# Side-chain replacements in a minibinder for an Asp23 family protein

The target was an Asp23 family protein from Peptostreptococcaceae.

Target sequence: MINTDLGEVKISREVINTIVRLAMSELDSVSNIPKDATKKIHTKLPKVEIENNEVKVNVYVSFYYGTEIKKEVEKLQENIKNSIETMVELKVSAVNVYVYDIMPKEEN

Starting minibinder: MVIKRIKQGEKDGLLMVTVEYERGDTISAFAEPTDVEENLKRLFNALKLSDLGSIILENIDGTLTRWRYEDGEWYPSPL

In silico complex, binder last:
């Protein structure tokens, strides 16, 4: 093995979680505010799974009213993927986005 | 991205629609579990599935329903 350990870094879920949270914060459309205790899913922290040097990320988000959800989710998925692959050099196999806030009929 | 499958589901007491892409990514969106048919339509619209004109939804029980978008409305039919 060429790399020794300092870093023989177990790329920790905490490092990747931090990268994910930062990538999420770069989008203005994503709400970070836990507003409704009755909606359990929207308060969940990102879940990161690492297997065979591949990363799967599950994120739970709310969007502001009037957001084009599909478009913003695609931006979020790409931002998360690029951030992880650039910063920790692991391949991201999936970014699964769970969206709590649904207002499709009230177009702005 | 190419859609592989669209599924109805449930998570934490909420109605869920998941779009699975061939690449492995997913988008899931949630609605209240009441008024299931109307809330499915809201989720389809939020996910811009109307752009496809017709989708096949995998129901919770594993059966399939075709949904067509015509004249601004969603119409189901069994397969």
């Amino acid at each position: 093995m060429i790399n020794t350990d300092l870093g023989e870094v177990k790329i920790s879920r905490e490092v990747i979680n931090t990268i994910v949270r930062l990538a999420m914060s770069e989008l203005d459309s994503v709400s970070n505010i836990p507003k409704d205790a009755t909606k359990k899913i929207h308060t969940k922290l990102p879940k990161v799974e690492i297997e065979n040097n591949e990363v799967k990320v599950n994120v739970y988000v709310s969007f502001y009213y009037g957001t084009e959800i599909k478009k913003e989710v695609e931006k979020l998925q790409e931002n998360i993927k690029n951030s992880i692959e650039t910063m920790v050099e692991l391949k991201v196999s999936a970014v699964n986005v769970y969206v709590y806030d649904i207002m499709p009929k009230e177009e702005n | 991205m190419v859609i592989k499958r669209i599924k109805q589901g449930e998570k934490d007491g909420l109605l869920m629609v998941t779009v699975e892409y061939e690449r492995g990514d997913t988008i899931s969106a949630f609605a209240e579990p009441t008024d299931v048919e109307e809330n499915l339509k809201r989720l389809f619209n939020a996910l811009k599935l109307s752009d496809l004109g017709s989708i096949i939804l995998e129901n919770i029980d594993g059966t399939l329903t075709r949904w067509r978008y015509e004249d601004g409305e969603w119409y189901p039919s069994p397969l």

The structures are predictions, and every binding outcome was computed from them rather than measured.

## The paired strand and nearby loops

Step 1, F30→L in the binder's third strand, greatly improved predicted binding. Phenylalanine had rested against target Y98, V99 and Y100. The smaller leucine kept both tyrosine contacts and the backbone hydrogen bond with V99 but no longer packed against that valine, while binder D12 gained a hydrogen bond to target Y100. These modest changes did not readily explain so large a gain. The variant became the baseline.

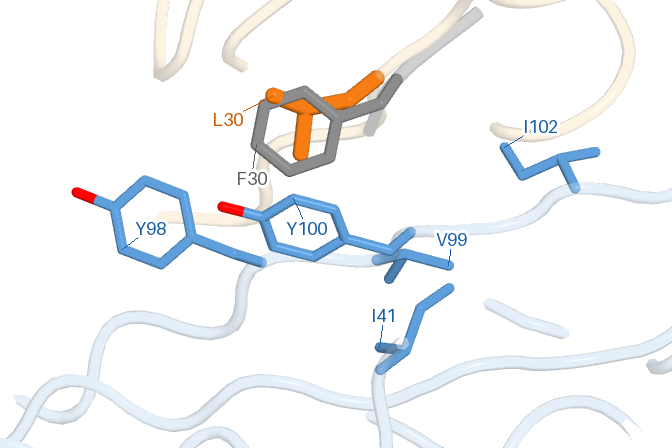
Binder F30→L near target Y98, V99 and Y100, with the old side chain in gray, the new one in orange and target residues in blue. Only one of the repeated predictions is pictured each time, with dashes for its possible hydrogen bonds; only those that persist from model to model count as bonds in the text.

With M1→P + K48→N in step 2, the modelled interaction got stronger. Proline lay against target E74, as methionine had. Binder loop residue K48 had made no lasting contact, whereas asparagine nestled against target E68 and K70 and hydrogen-bonded to the backbone of I69 and K70. A short polar side chain plausibly suited this spot, where a target helix begins.

Binder Y21 and R23 also gained hydrogen bonds to target E74 and Q77, respectively, although binder L14 and L30 each lost a tyrosine contact. Neither replacement was tested alone, and both entered the baseline.

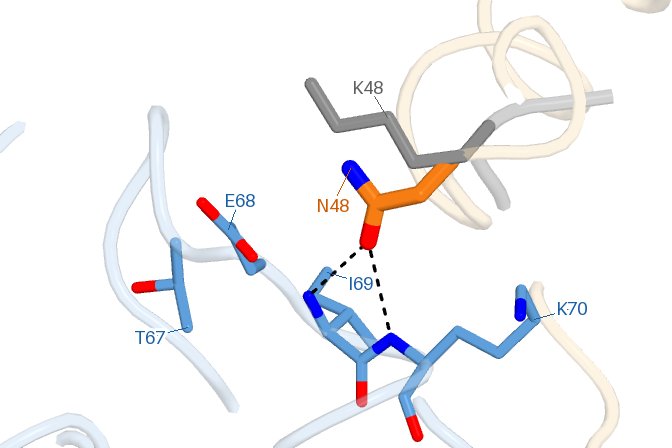
Binder K48→N beside target E68, I69 and K70.

Step 3, R23→S in a binder loop, left predicted binding unchanged. Arginine had hydrogen-bonded to target Q77, while serine only grazed target K81 and S93. That bond therefore seemed dispensable, though the baseline kept R23.

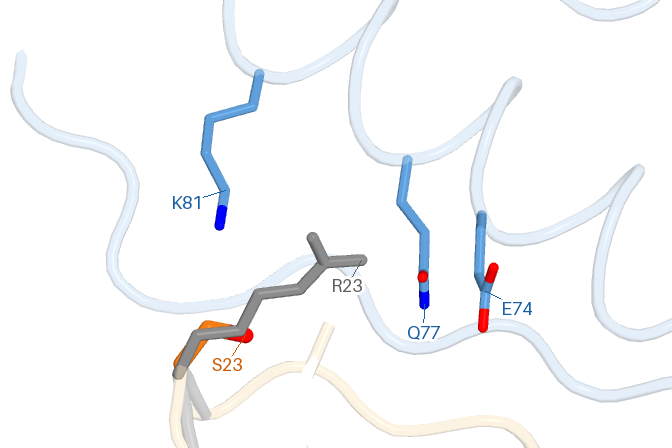
Binder R23→S with target E74, Q77 and K81.

## Along the target's strand edge

Step 4 combined T26→R + A46→V + N48→R, and predicted affinity decreased sharply. In the binder's third strand, R26 preserved the backbone bonds to target Q77, N96 and V97 but lacked threonine's side-chain hydrogen bond to N96. V46, in the binder helix, reached target I102, which alanine had only brushed. R48 lost all of asparagine's contacts, and binder Y21 let go of target E74. The missing polar contacts probably outweighed the added packing, and the variant was dropped.

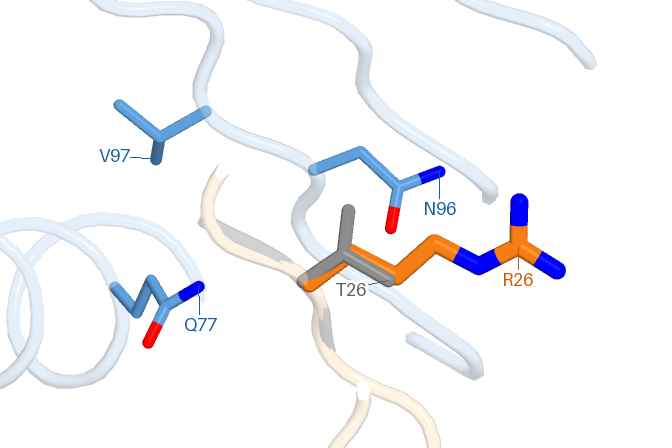
Binder T26→R next to target Q77, N96 and V97.

The step 5 variant, T26→W + N48→S, was expected to be a weaker binder than the baseline. Tryptophan traded the side-chain bond to target N96 for packing and a hydrogen bond with target Y98. Serine merely skimmed target E68, without asparagine's bonds to the helix backbone, and binder D25 lost its bond to target V95. Either replacement could have caused the decline, and neither was kept.

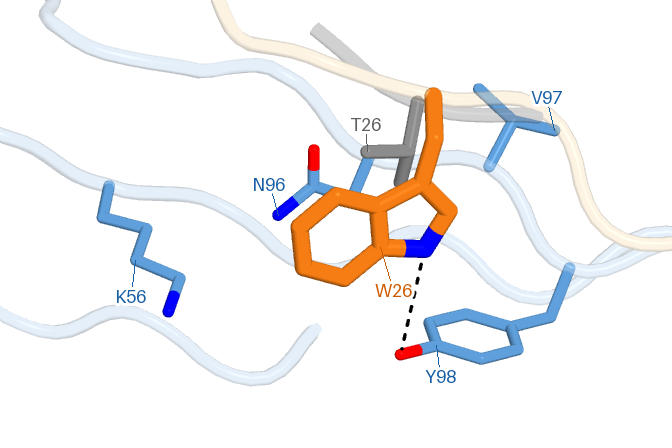
Binder T26→W among target N96, V97 and Y98.

In step 6, T26→Q + L30→E + N48→K made the modelled interaction much weaker. Glutamine lost threonine's side-chain bond to target N96 and its backbone bond to Q77. Glutamate engaged target Y98 but gave up leucine's contact with Y100 and backbone bond with V99. Lysine hardly reached target T67 and I69, and the binder shifted on the target. With several sites disturbed together, no single replacement could be blamed. The baseline stood.

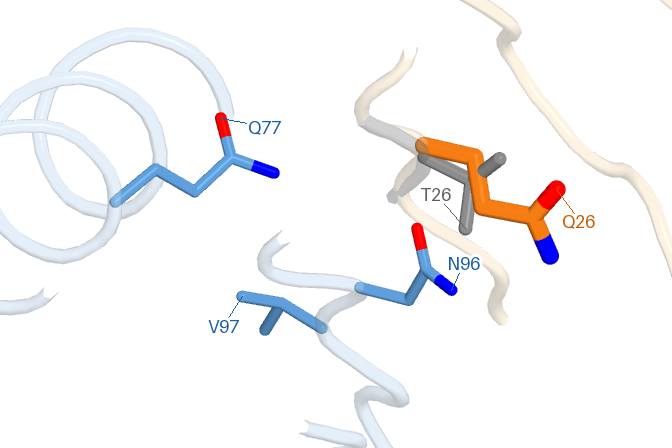
Binder T26→Q alongside target Q77, N96 and V97.

Predicted affinity held steady in step 7, D25→S + A46→I + G53→D. Serine retained aspartate's hydrogen bond to the backbone of target V95 but lost its packing against Q77 and V95. Isoleucine added a nonpolar contact with target I102, while binder loop position 53 had no stable partner before or after. A loss and a gain may have cancelled, or each may have mattered little. None was carried forward.

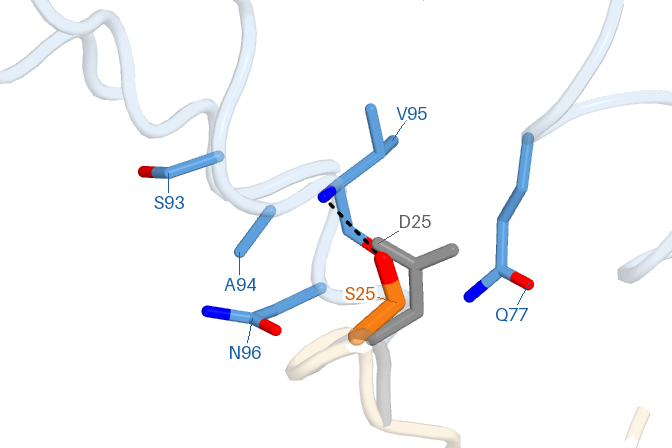
Binder D25→S near target Q77, A94 and V95.

## Around the target's tyrosines

Step 8, K11→I + L30→Y + A46→M, also left predicted binding unchanged. In the binder's first strand, isoleucine lost lysine's contact with target Y98. Y30 spread across target Y98, V99 and Y100 but lacked leucine's backbone bond with V99, and M46 met target I102. The bond from binder D12 to target Y100 disappeared. The added packing brought no net benefit in this combination, so the baseline stayed.

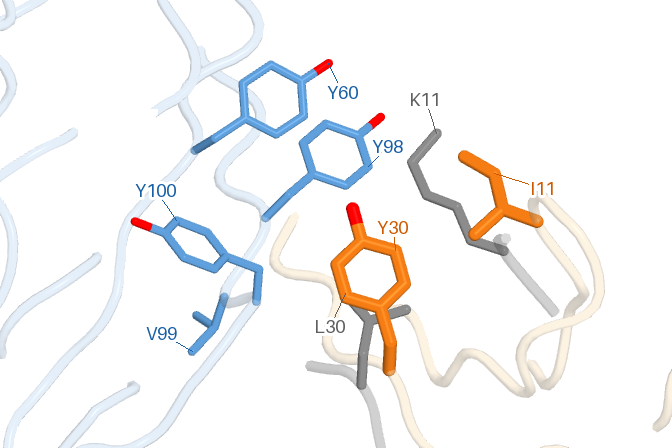
Binder L30→Y and K11→I with target Y60, Y98, V99 and Y100.

Step 9 tested L30→Y alone, and the modelled interaction was about as strong as the baseline's. The ring touched target I41, Y98, V99 and Y100, where leucine had packed only against Y100. However, the backbone bond with V99 went, as did the contacts of binder K11 and D12 with the target tyrosines. The larger side chain apparently exchanged one set of interactions for another of similar value. Leucine was retained.

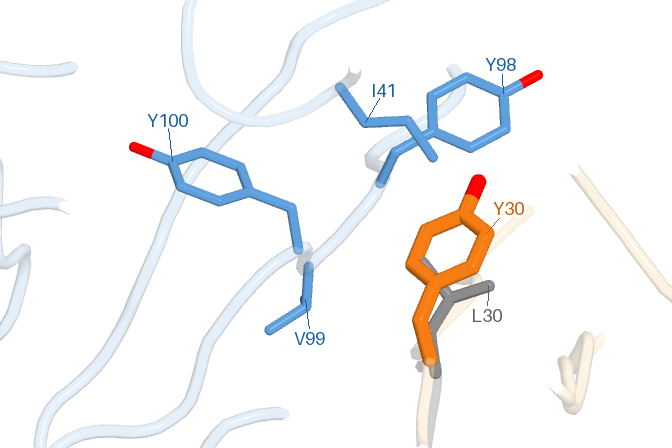
Binder L30→Y among target I41, Y98, V99 and Y100.

D25→S + L30→F, in step 10, made no appreciable difference to predicted affinity. Serine again kept only the hydrogen bond to the target V95 backbone. Phenylalanine covered target Y98, V99 and Y100 without leucine's backbone bond, and binder K11 lost touch with Y98. The pair was not adopted. Leucine's large advantage in step 1 did not show here, suggesting that it depended on the surrounding sequence.

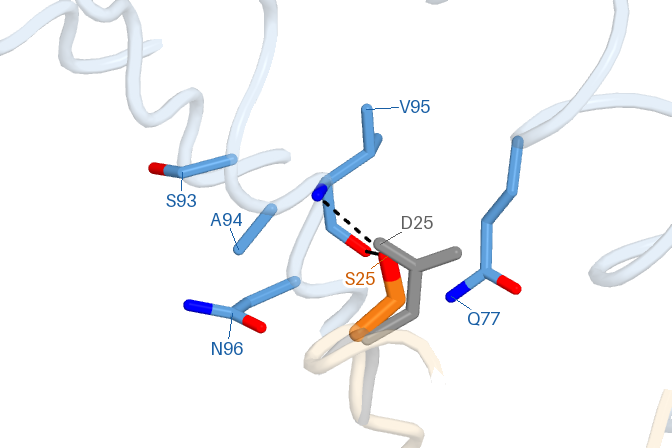
Binder D25→S beside target Q77, V95 and N96.

## The target helix and the interface rim

After N48→D in step 11, predicted binding was unchanged. Aspartate reproduced asparagine's packing against target E68 and K70 and its bonds to the backbone of I69 and K70. The two side chains have similar shapes and carry an oxygen that can accept hydrogen bonds from the exposed backbone NH groups at the start of a helix. That geometry seemed to matter more than whether the residue was neutral or acidic. N48 remained in the baseline.

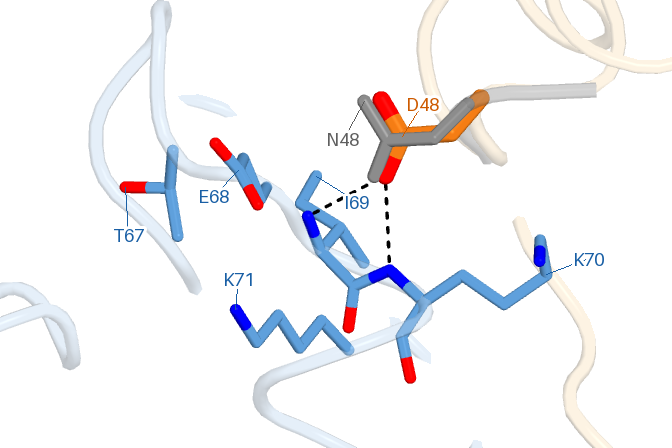
Binder N48→D next to target E68, I69 and K70.

Step 12, I27→K, greatly reduced predicted binding. Isoleucine, in the binder's third strand, had packed against K70 and V73 on the target helix. The lysine variant could not be placed reliably on the target, so its contacts were unknown. A likely explanation was that a positive charge fitted poorly in a nonpolar contact, especially beside a target lysine. The replacement was discarded.

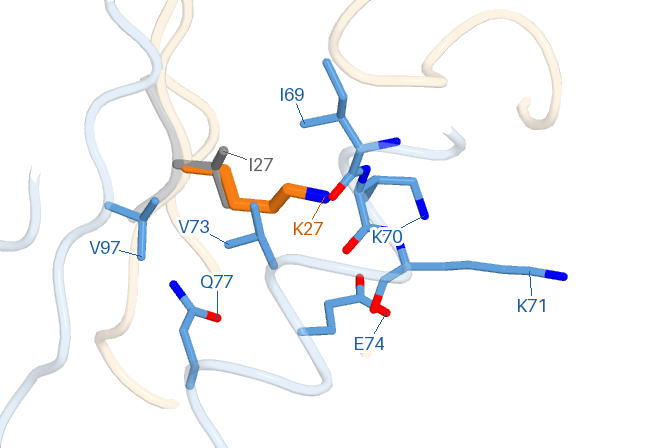
Binder I27→K, overlaid on the earlier design's pose, near target K70, V73 and E74.

The modelled interaction neither strengthened nor weakened with R23→N in step 13. Like serine before it, asparagine gave up the hydrogen bond to target Q77 and made only glancing contact with K81 and S93. Two single replacements now suggested that arginine's reach added little overall. The baseline was left as it was.

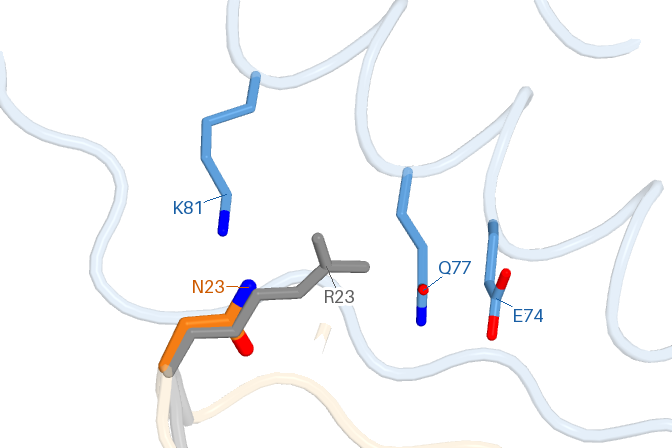
Binder R23→N alongside target E74, Q77 and K81.

Step 14, D12→A in a binder loop, left predicted affinity about level. Alanine could not make aspartate's hydrogen bond to target Y100 and instead leaned on target K40, while binder K11 picked up target Y60. The bond that had appeared in step 1 was evidently not essential in this baseline. Alanine was not carried forward.

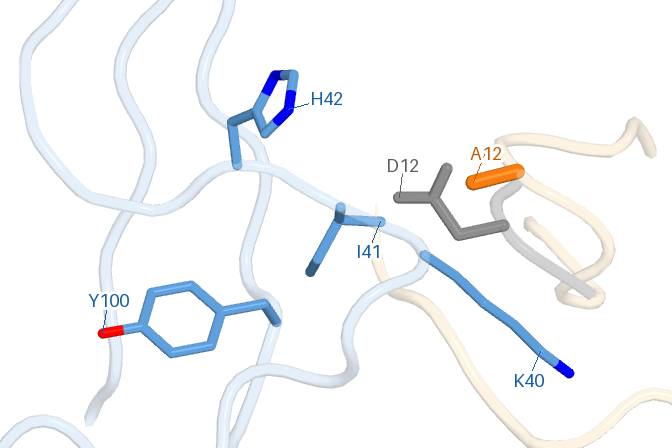
Binder D12→A with target K40, I41, H42 and Y100.

With M16→R + I27→K, the step 15 variant was expected to be a far weaker binder. M16, in the binder's second strand, had lain against target Y98, and I27 against target K70 and V73. Once both were charged, no dependable arrangement of the complex emerged. Since I27→K had done this by itself, the effect of M16→R could not be judged. Both were set aside.

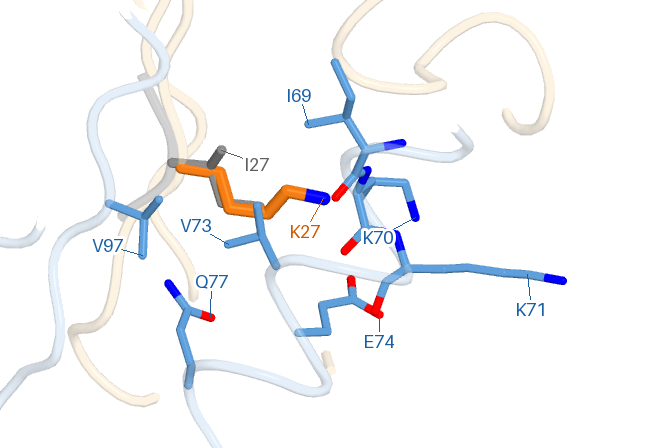
Binder I27→K, with this variant superimposed on the earlier design's pose, beside target K70, V73 and V97.

## Nonpolar contacts near target K70, Y100 and I102

In step 16, V19→I + L30→F + A46→I increased predicted affinity. In the binder's second strand, I19 just reached target K70, where valine had made no consistent contact. F30 covered target Y98, V99 and Y100, and I46 settled against target I102. Leucine's backbone bond with V99 and the bond from binder D12 to Y100 were lost.

Fuller nonpolar packing may have accounted for the gain, but F30 and I46 had each appeared in neutral combinations and I19 was never tested alone. All three entered the baseline together.

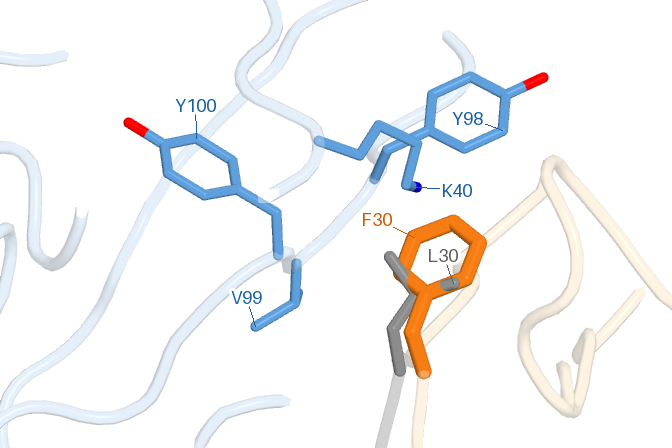
Binder L30→F near target K40, Y98, V99 and Y100.

Step 17, F30→W + L47→I, left predicted binding unchanged from that new baseline. Tryptophan kept the contacts with target Y98 and Y100 but lost the one with V99. Position 47, in the binder helix, only brushed target K70 with either side chain. The larger ring offered no evident advantage in this pair, and neither replacement was kept.

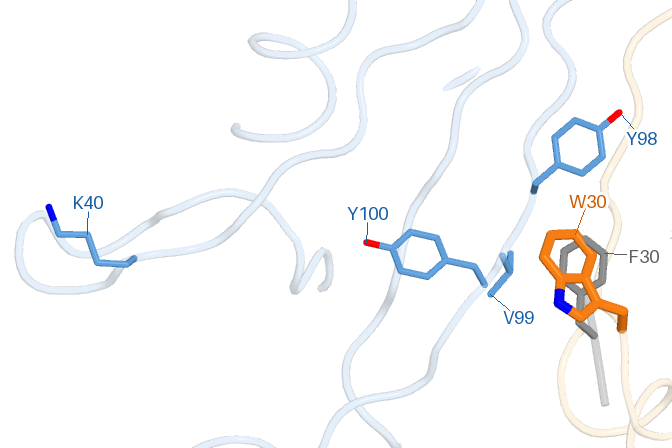
Binder F30→W beside target K40, Y98, V99 and Y100.

## The whole interface

The best design overall came from step 16 and was expected to be a much stronger binder than the start. With position 30 back at phenylalanine, its net changes were M1→P + V19→I + A46→I + K48→N.

Final sequence: PVIKRIKQGEKDGLLMVTIEYERGDTISAFAEPTDVEENLKRLFNILNLSDLGSIILENIDGTLTRWRYEDGEWYPSPL

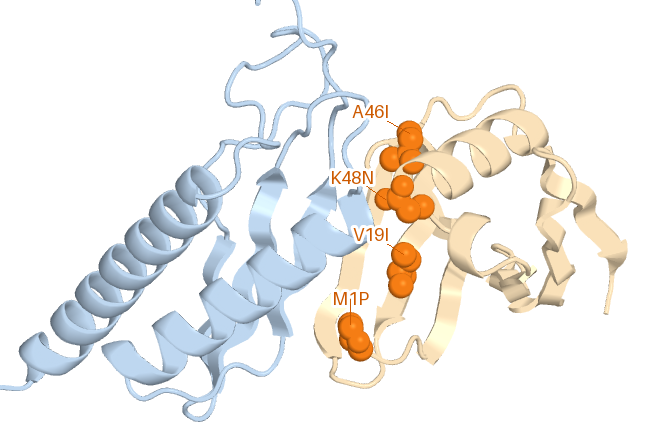
The final complex, with the target in pale blue, the binder in pale orange and side chains that differ from the start as orange spheres.

The predictions favored a binder strand paired with the target's strand edge, through backbone bonds from binder T26 and S28 to target V97 and V99. Threonine at 26 added a side-chain bond to target N96. Beside it, the nonpolar binder I27, against target K70 and V73, was the clearest side-chain preference. At binder position 48, the models favored asparagine or aspartate, which bonded to the backbone at the start of the target helix.

Binder position 30 accommodated leucine or an aromatic ring against the target tyrosines, and the best combination joined F30 with isoleucines at 19 and 46, the latter against target I102. Binder P1 and Y21 both met target E74, while binder positions 12, 23 and 25 tolerated the smaller residues tried.

Above all, the predictions argued against lysine at binder position 27. They also disfavored variants that combined a larger residue at 26 with arginine, lysine or serine at 48, including one with glutamate at 30, although the individual costs of those replacements were not separated.